# Mutating a nanobody against a barstar family protein

The target is a barstar family protein from Pseudomonadota, and the sequence used here may be a single domain of it. The site combines a helical face near the N-terminus, a strand near the C-terminus and parts of the neighbouring structure.

Target sequence: MIDAIEAKGIAEECRRSGWLVIVLSEKIASKNQFFDAVRDNCPLDPPLQSNRSWDALADSLWSGLDEVDNERIVIFWPDSDRMVAAEPDAYAIATDIFEDLCASLADSNVTASRAKILLVFKIKN

Starting nanobody (VHH): ELQLVESGGGLVQAGGSLTVSCAASGFTSNTVIMHWSRQAPGKERELVATIFTDGGIFYADTVKGRFTISRDNAKNTLYLQMNSLKPEDTAMYYCARIVNRGLNTLYWGQGTQVTVSG

Both chains are numbered sequentially, without an antibody numbering scheme. All structures and changes in binding described here come from computation, and none has been measured.

The target's first helix presents Glu6, Ile10 and Glu13, and the strand presents hydrophobic Ile117, Leu119 and Phe121. In the starting model, all three CDRs and part of the nanobody's framework meet this surface. Each trial mutates the template, meaning the best design so far, and is judged against it.

## Trial 1: T53F

T53F is predicted to strengthen binding. In CDR2, Thr53 only grazes the target's Ile117, whereas phenylalanine rests against it, plausibly covering a hydrophobic side chain that threonine left exposed. Elsewhere, binder His35 settles closer to target Glu6. The mutation enters the template.

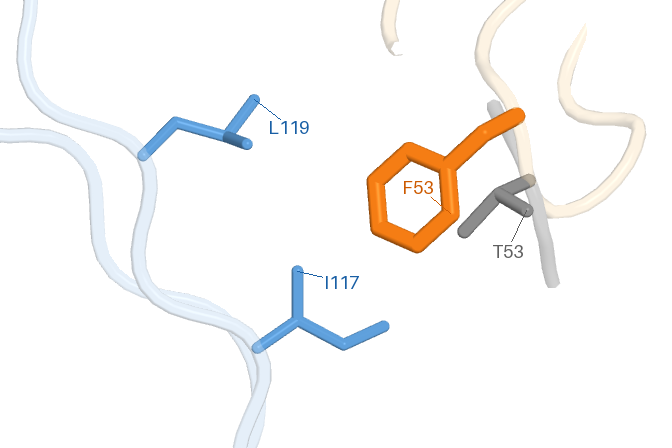
T53F beside target Ile117 and Leu119, with the old side chain in gray, the new one in orange and target residues in blue. Only one of the repeated predictions is pictured each time, with dashes for its possible hydrogen bonds; the text counts only contacts that most of the models share.

## Trial 2: D54N

D54N makes a far poorer predicted binder and is dropped. Asp54 in CDR2 forms a salt bridge with target Arg72, and asparagine keeps roughly the same shape without the charge. The mutant cannot be placed reliably on the target, so its contacts are unknown, but losing the charge pair is the likely cause.

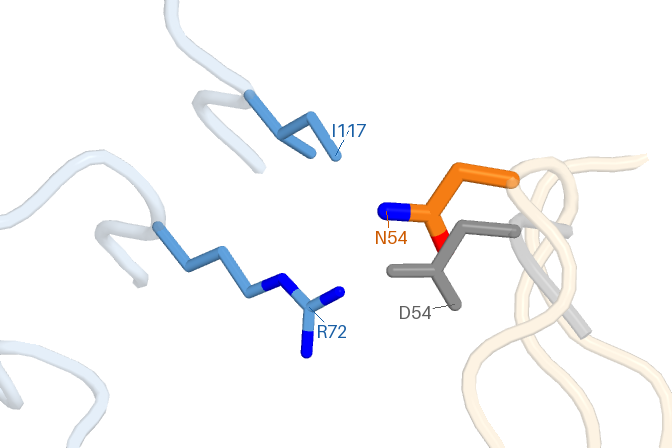
D54N with target Arg72 and Ile117.

## Trial 3: T50K

T50K is expected to hurt badly, so the template keeps threonine. Thr50 in CDR2 hydrogen-bonds to target Glu13. Lysine might seem a natural partner for that glutamate, yet no trustworthy model of the complex emerges. Probably there is room against the helix for a short polar group but not a long charged one.

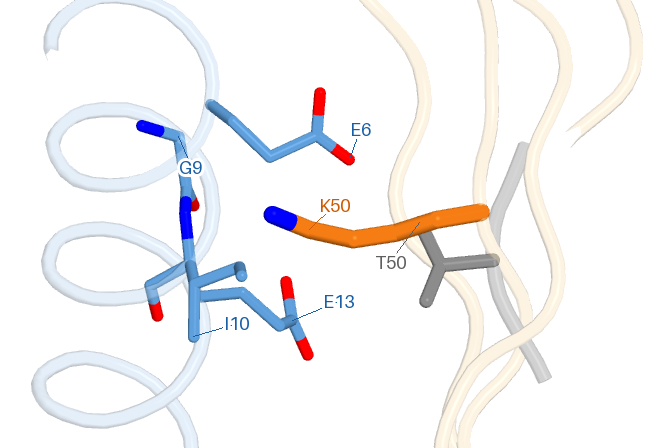
T50K with target Glu6, Gly9, Ile10 and Glu13.

## Trial 4: T105E

With T105E, the nanobody is predicted to bind more tightly. Threonine and glutamate at this CDR3 position both merely brush the target's Met1, so the contacts do not explain the gain. The template now carries T53F/T105E.

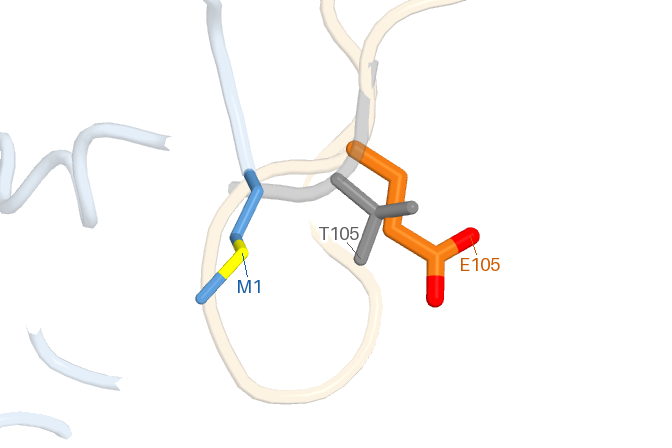
T105E beside target Met1.

## Trial 5: F58K

F58K is predicted to weaken binding and is not kept. Phe58 in CDR2 lies against target Glu13 and Ser17, while lysine instead forms a salt bridge with target Glu12. Binder Phe53 gains contact with target Trp19, but binder Thr50 loses its hydrogen bond to Glu13, and binder Glu44 and Phe52 part from target Ile5 and Cys14, respectively. The new charge pair apparently cannot repay the disturbed fit along the helix.

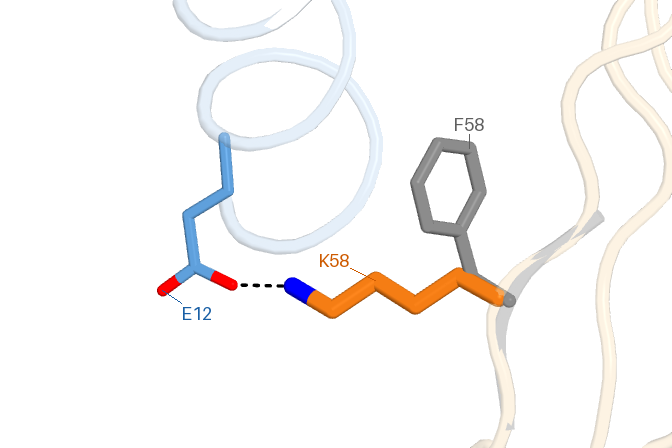
F58K with target Glu12, the old binder superimposed on the new pose.

## Trial 6: V32F

V32F is predicted to be deleterious, and valine stays. In CDR1, Val32 touches target Leu119. Phenylalanine keeps that contact and reaches target Ile117, while binder Asn104 also meets Leu119. These added contacts do not account for the result, though the ring may be awkward to accommodate.

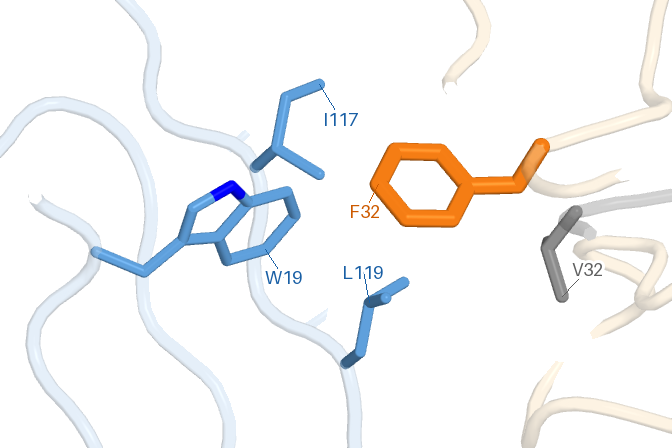
V32F with target Trp19, Ile117 and Leu119.

## Trial 7: F58L

The F58L variant is predicted to bind more weakly and is set aside. Leucine preserves the contact with target Glu13 but loses that with Ser17. Since lysine also falls short here, the broad, flat ring seems to suit this helical surface in a way that hydrophobicity alone cannot match.

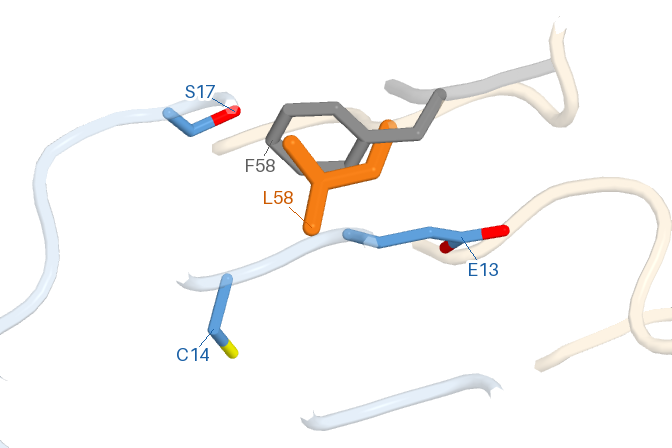
F58L with target Glu13, Cys14 and Ser17.

## Trial 8: F52L

F52L is expected to hurt. Phe52 in CDR2 sits against the target's Cys14 and Trp19, and leucine retains only Trp19. The smaller side chain probably underfills this nonpolar patch near the end of the helix. The template keeps phenylalanine.

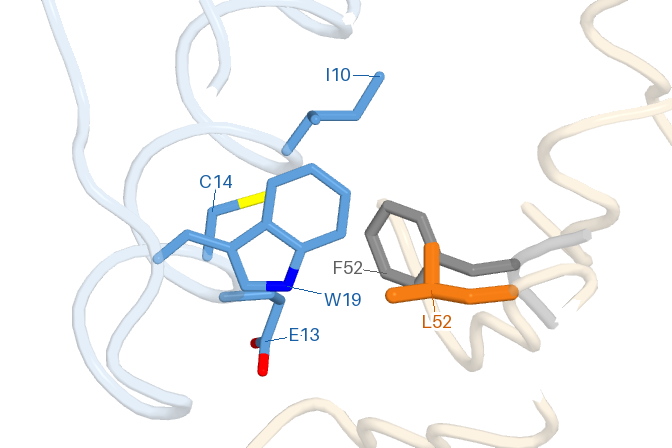
F52L with target Ile10, Glu13, Cys14 and Trp19.

## Trial 9: N104P

N104P gives a better predicted binder. Asn104 in CDR3 touches target Phe121, hydrogen-bonds to the backbone of target Val120 and shares a main-chain hydrogen bond with target Met1. Proline gives up those bonds and lies along the target's Leu119, Val120 and Phe121. Binder Phe53 also gains target Trp19, while binder Leu103 loses target Thr95 and Lys122.

A compact nonpolar ring may suit this strand while also stiffening the loop. The template becomes T53F/N104P/T105E.

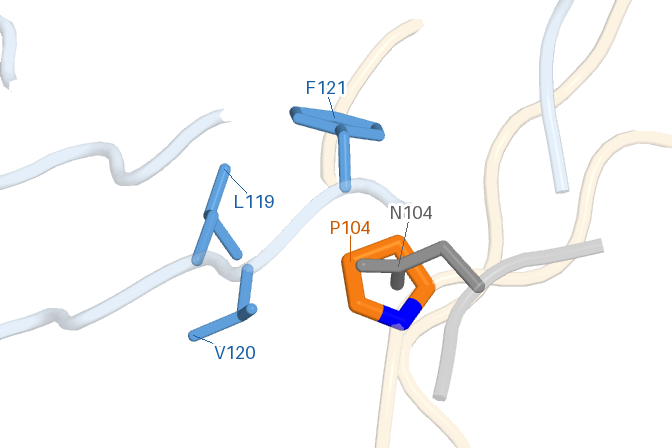
N104P with target Leu119, Val120 and Phe121.

## Trial 10: L106A

L106A is predicted to be beneficial. Leu106 in CDR3 contacts target Ile2 and Glu6. Alanine keeps Ile2, releases Glu6 and forms a main-chain hydrogen bond with target Met1, as binder Pro104 now does too. Binder Ile98 reaches target Ile2, and binder Leu103 recovers target Lys122. In exchange, binder Val32 and Pro104 draw away from target Leu119, and Pro104 from target Val120.

The smaller side chain seems to let the CDR3 backbone approach the target's N-terminus. L106A joins the template.

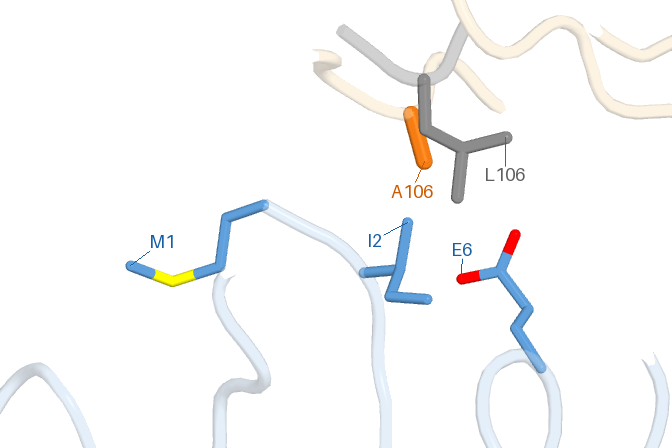
L106A with target Met1, Ile2 and Glu6.

## Trial 11: P104L

P104L is predicted to weaken binding, so proline remains. Leucine keeps the main-chain bond to target Met1 and the contact with target Phe121, and both it and binder Val32 reach target Leu119. However, binder Leu103 loses target Phe98 and Val120, and binder Glu105 no longer rests against Met1. With asparagine and leucine both behind it, proline's advantage may lie in how it shapes the loop.

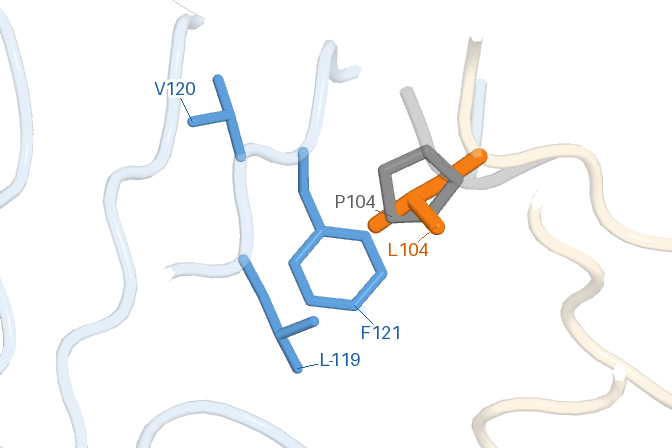
P104L with target Leu119, Val120 and Phe121.

## Trial 12: A106I

A106I yields a poorer predicted binder and is dropped. Isoleucine touches target Ile2 and Glu6, much as leucine did. Binder Arg45 gains a salt bridge to Glu6, and binder Val32 and Pro104 return to target Leu119. But binder residues 104 and 106 lose their main-chain bonds to target Met1, while binder Glu105 and Ile98 slip from Met1 and Ile2, respectively. The extra bulk appears to push the backbones apart.

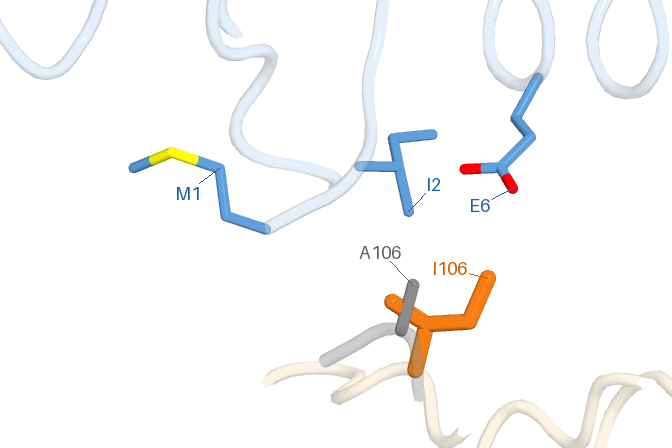
A106I with target Met1, Ile2 and Glu6.

## Trial 13: A106P

A106P is predicted to be strongly deleterious, and the template is unchanged. Proline still touches target Ile2, but the main-chain bond to target Met1 disappears, plausibly because proline has no amide hydrogen to donate. Binder Ile33 and Arg45 lose target Ile10 and Ile5, respectively, and binder Thr50 loses its bond to target Glu13. Binder Phe58 reaches target Glu12 and binder Gly102 gains a main-chain bond to target Val120, evidently without compensating.

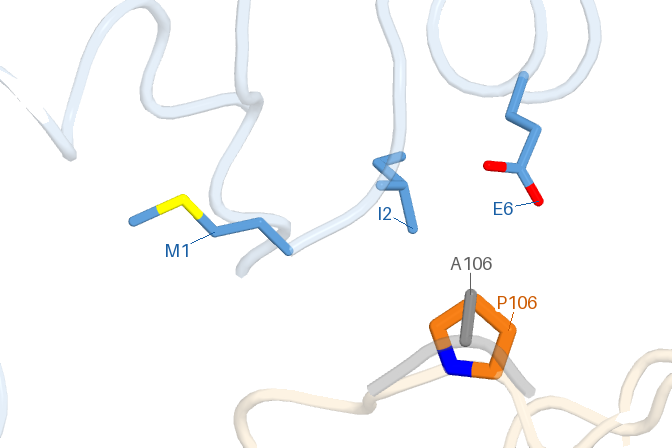
A106P with target Met1, Ile2 and Glu6.

## Trial 14: I33F

With I33F, the nanobody is predicted to bind more weakly, so isoleucine stays. In the template, Ile33 of CDR1 sits against target Ile10. Phenylalanine keeps that contact and extends to target Leu119 and Phe121, but binder Ala106 loses target Ile2. The larger ring may gain its reach at the cost of CDR3's fit.

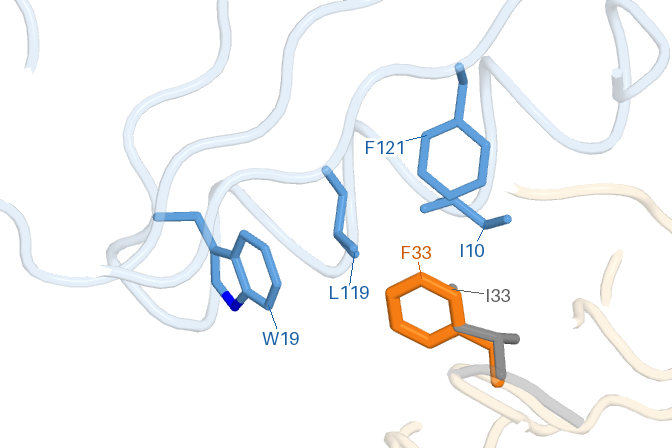
I33F with target Ile10, Trp19, Leu119 and Phe121.

## Trial 15: V32I

V32I is predicted to be about neutral. Binder Val32 now only skims target Leu119, whereas isoleucine meets both Leu119 and Phe121. As with phenylalanine at this position, touching more of the strand brings no predicted gain. The template retains valine.

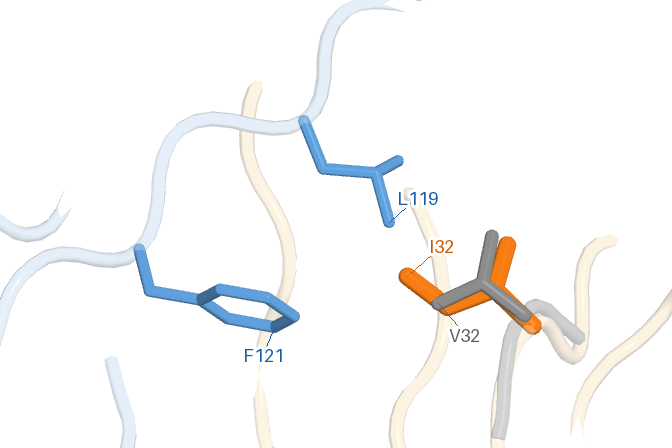
V32I with target Leu119 and Phe121.

## Trial 16: A106T

A106T is expected to make little difference and is not adopted. Threonine keeps the main-chain bond to target Met1 and trades contact with target Ile2 for contact and a hydrogen bond with target Glu6. Binder Ile98 loses target Phe121, and binder Glu105 loses its packing and hydrogen bond with Met1. The gains and losses seem to cancel. Alanine and threonine, the residues that fare best here, are also the only ones tried that make the main-chain bond.

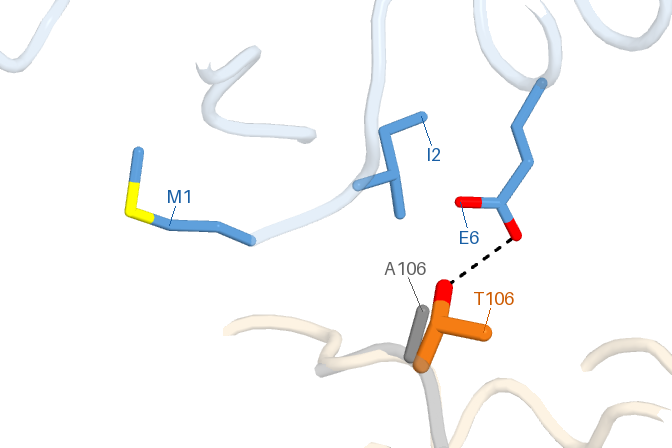
A106T with target Met1, Ile2 and Glu6.

## Trial 17: I33N

I33N is predicted to weaken binding greatly and is discarded. Asparagine scarcely reaches target Ile10, although binder Phe52 now touches that residue. Binder Thr50 loses its hydrogen bond and packing with target Glu13, and binder Glu44 leaves target Ile5. A polar amide is probably a poor cover for this hydrophobic spot, loosening the fit along the helix.

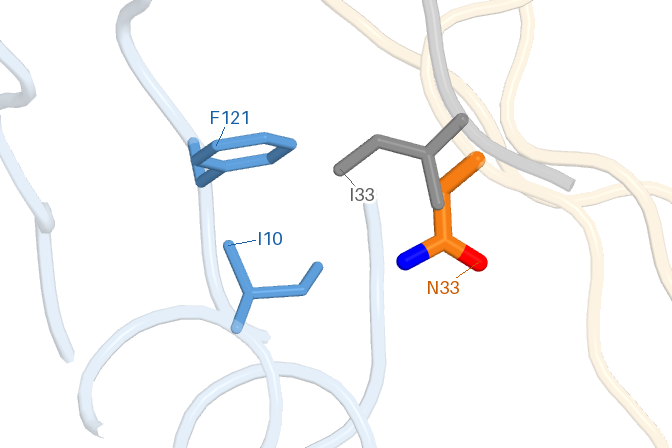
I33N with target Ile10 and Phe121.

## Trial 18: H35D

H35D produces a much poorer predicted binder, and histidine is retained. His35 in CDR1 lies against target Glu6 and hydrogen-bonds to it. Aspartate stays close but replaces that bond with a meeting of negative charges, whose repulsion is the likely cause. Binder Thr50 and Glu105 also lose their packing against target Glu13 and Met1, respectively.

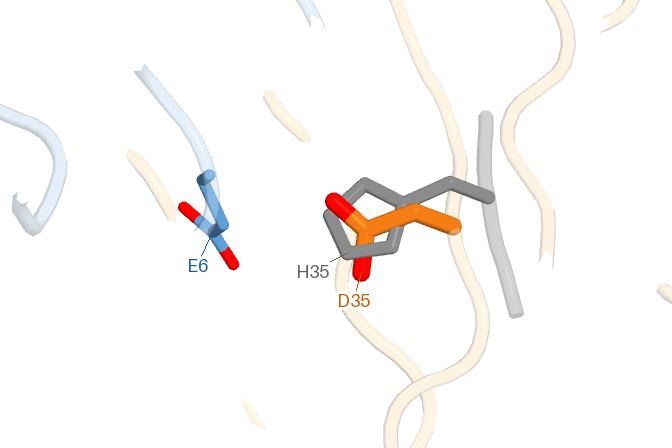
H35D beside target Glu6.

## The final design: T53F/N104P/T105E/L106A

The best design overall is the template reached in trial 10. It is predicted to bind far more tightly than the starting nanobody, and its interface is modelled with confidence.

Final sequence: ELQLVESGGGLVQAGGSLTVSCAASGFTSNTVIMHWSRQAPGKERELVATIFFDGGIFYADTVKGRFTISRDNAKNTLYLQMNSLKPEDTAMYYCARIVNRGLPEAYWGQGTQVTVSG

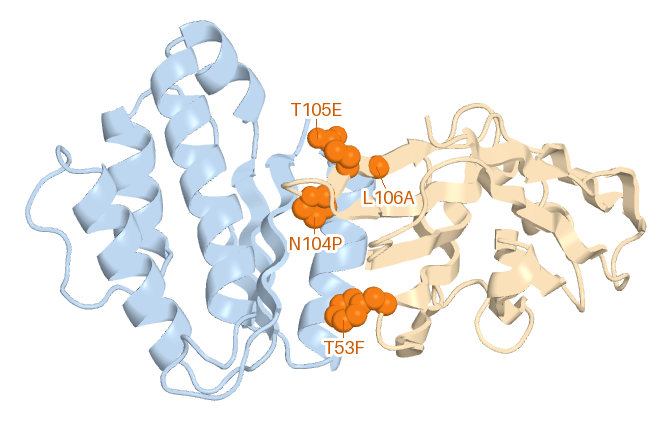
The whole final complex, with the target in pale blue, the binder in pale orange and the side chains of T53F/N104P/T105E/L106A as orange spheres.

## What this target wants from a binder

The predictions favor well-matched partners for the target's charged residues: binder His35 for target Glu6, a short hydrogen-bonding Thr50 for target Glu13, and an acidic Asp54 for target Arg72. The one replacement tried at each carries a large predicted cost.

Around these, they favor hydrophobic side chains of a fitting size. Binder Ile33 covers target Ile10, where both a larger and a polar residue do worse. In CDR2, aromatic rings are preferred at 52 against target Cys14 and Trp19, at 53 against target Trp19 and Ile117, and at 58 against target Glu13. Binder Ile98 and Leu103 and the framework's Glu44, Arg45, Leu47 and Trp108 complete the modelled interface, though none is tested by mutation.

In CDR3, the predictions favor proline at 104 beside target Phe121, glutamate over threonine at 105, and a small residue at 106 whose backbone can bond to target Met1. They disfavor bulk or proline at binder position 106, an aromatic ring at 32, lysine at 50 or 58, and an acid at 35. Added contacts alone are a poor guide, since several variants touch new parts of the target while disturbing the existing fit and are predicted to bind more weakly.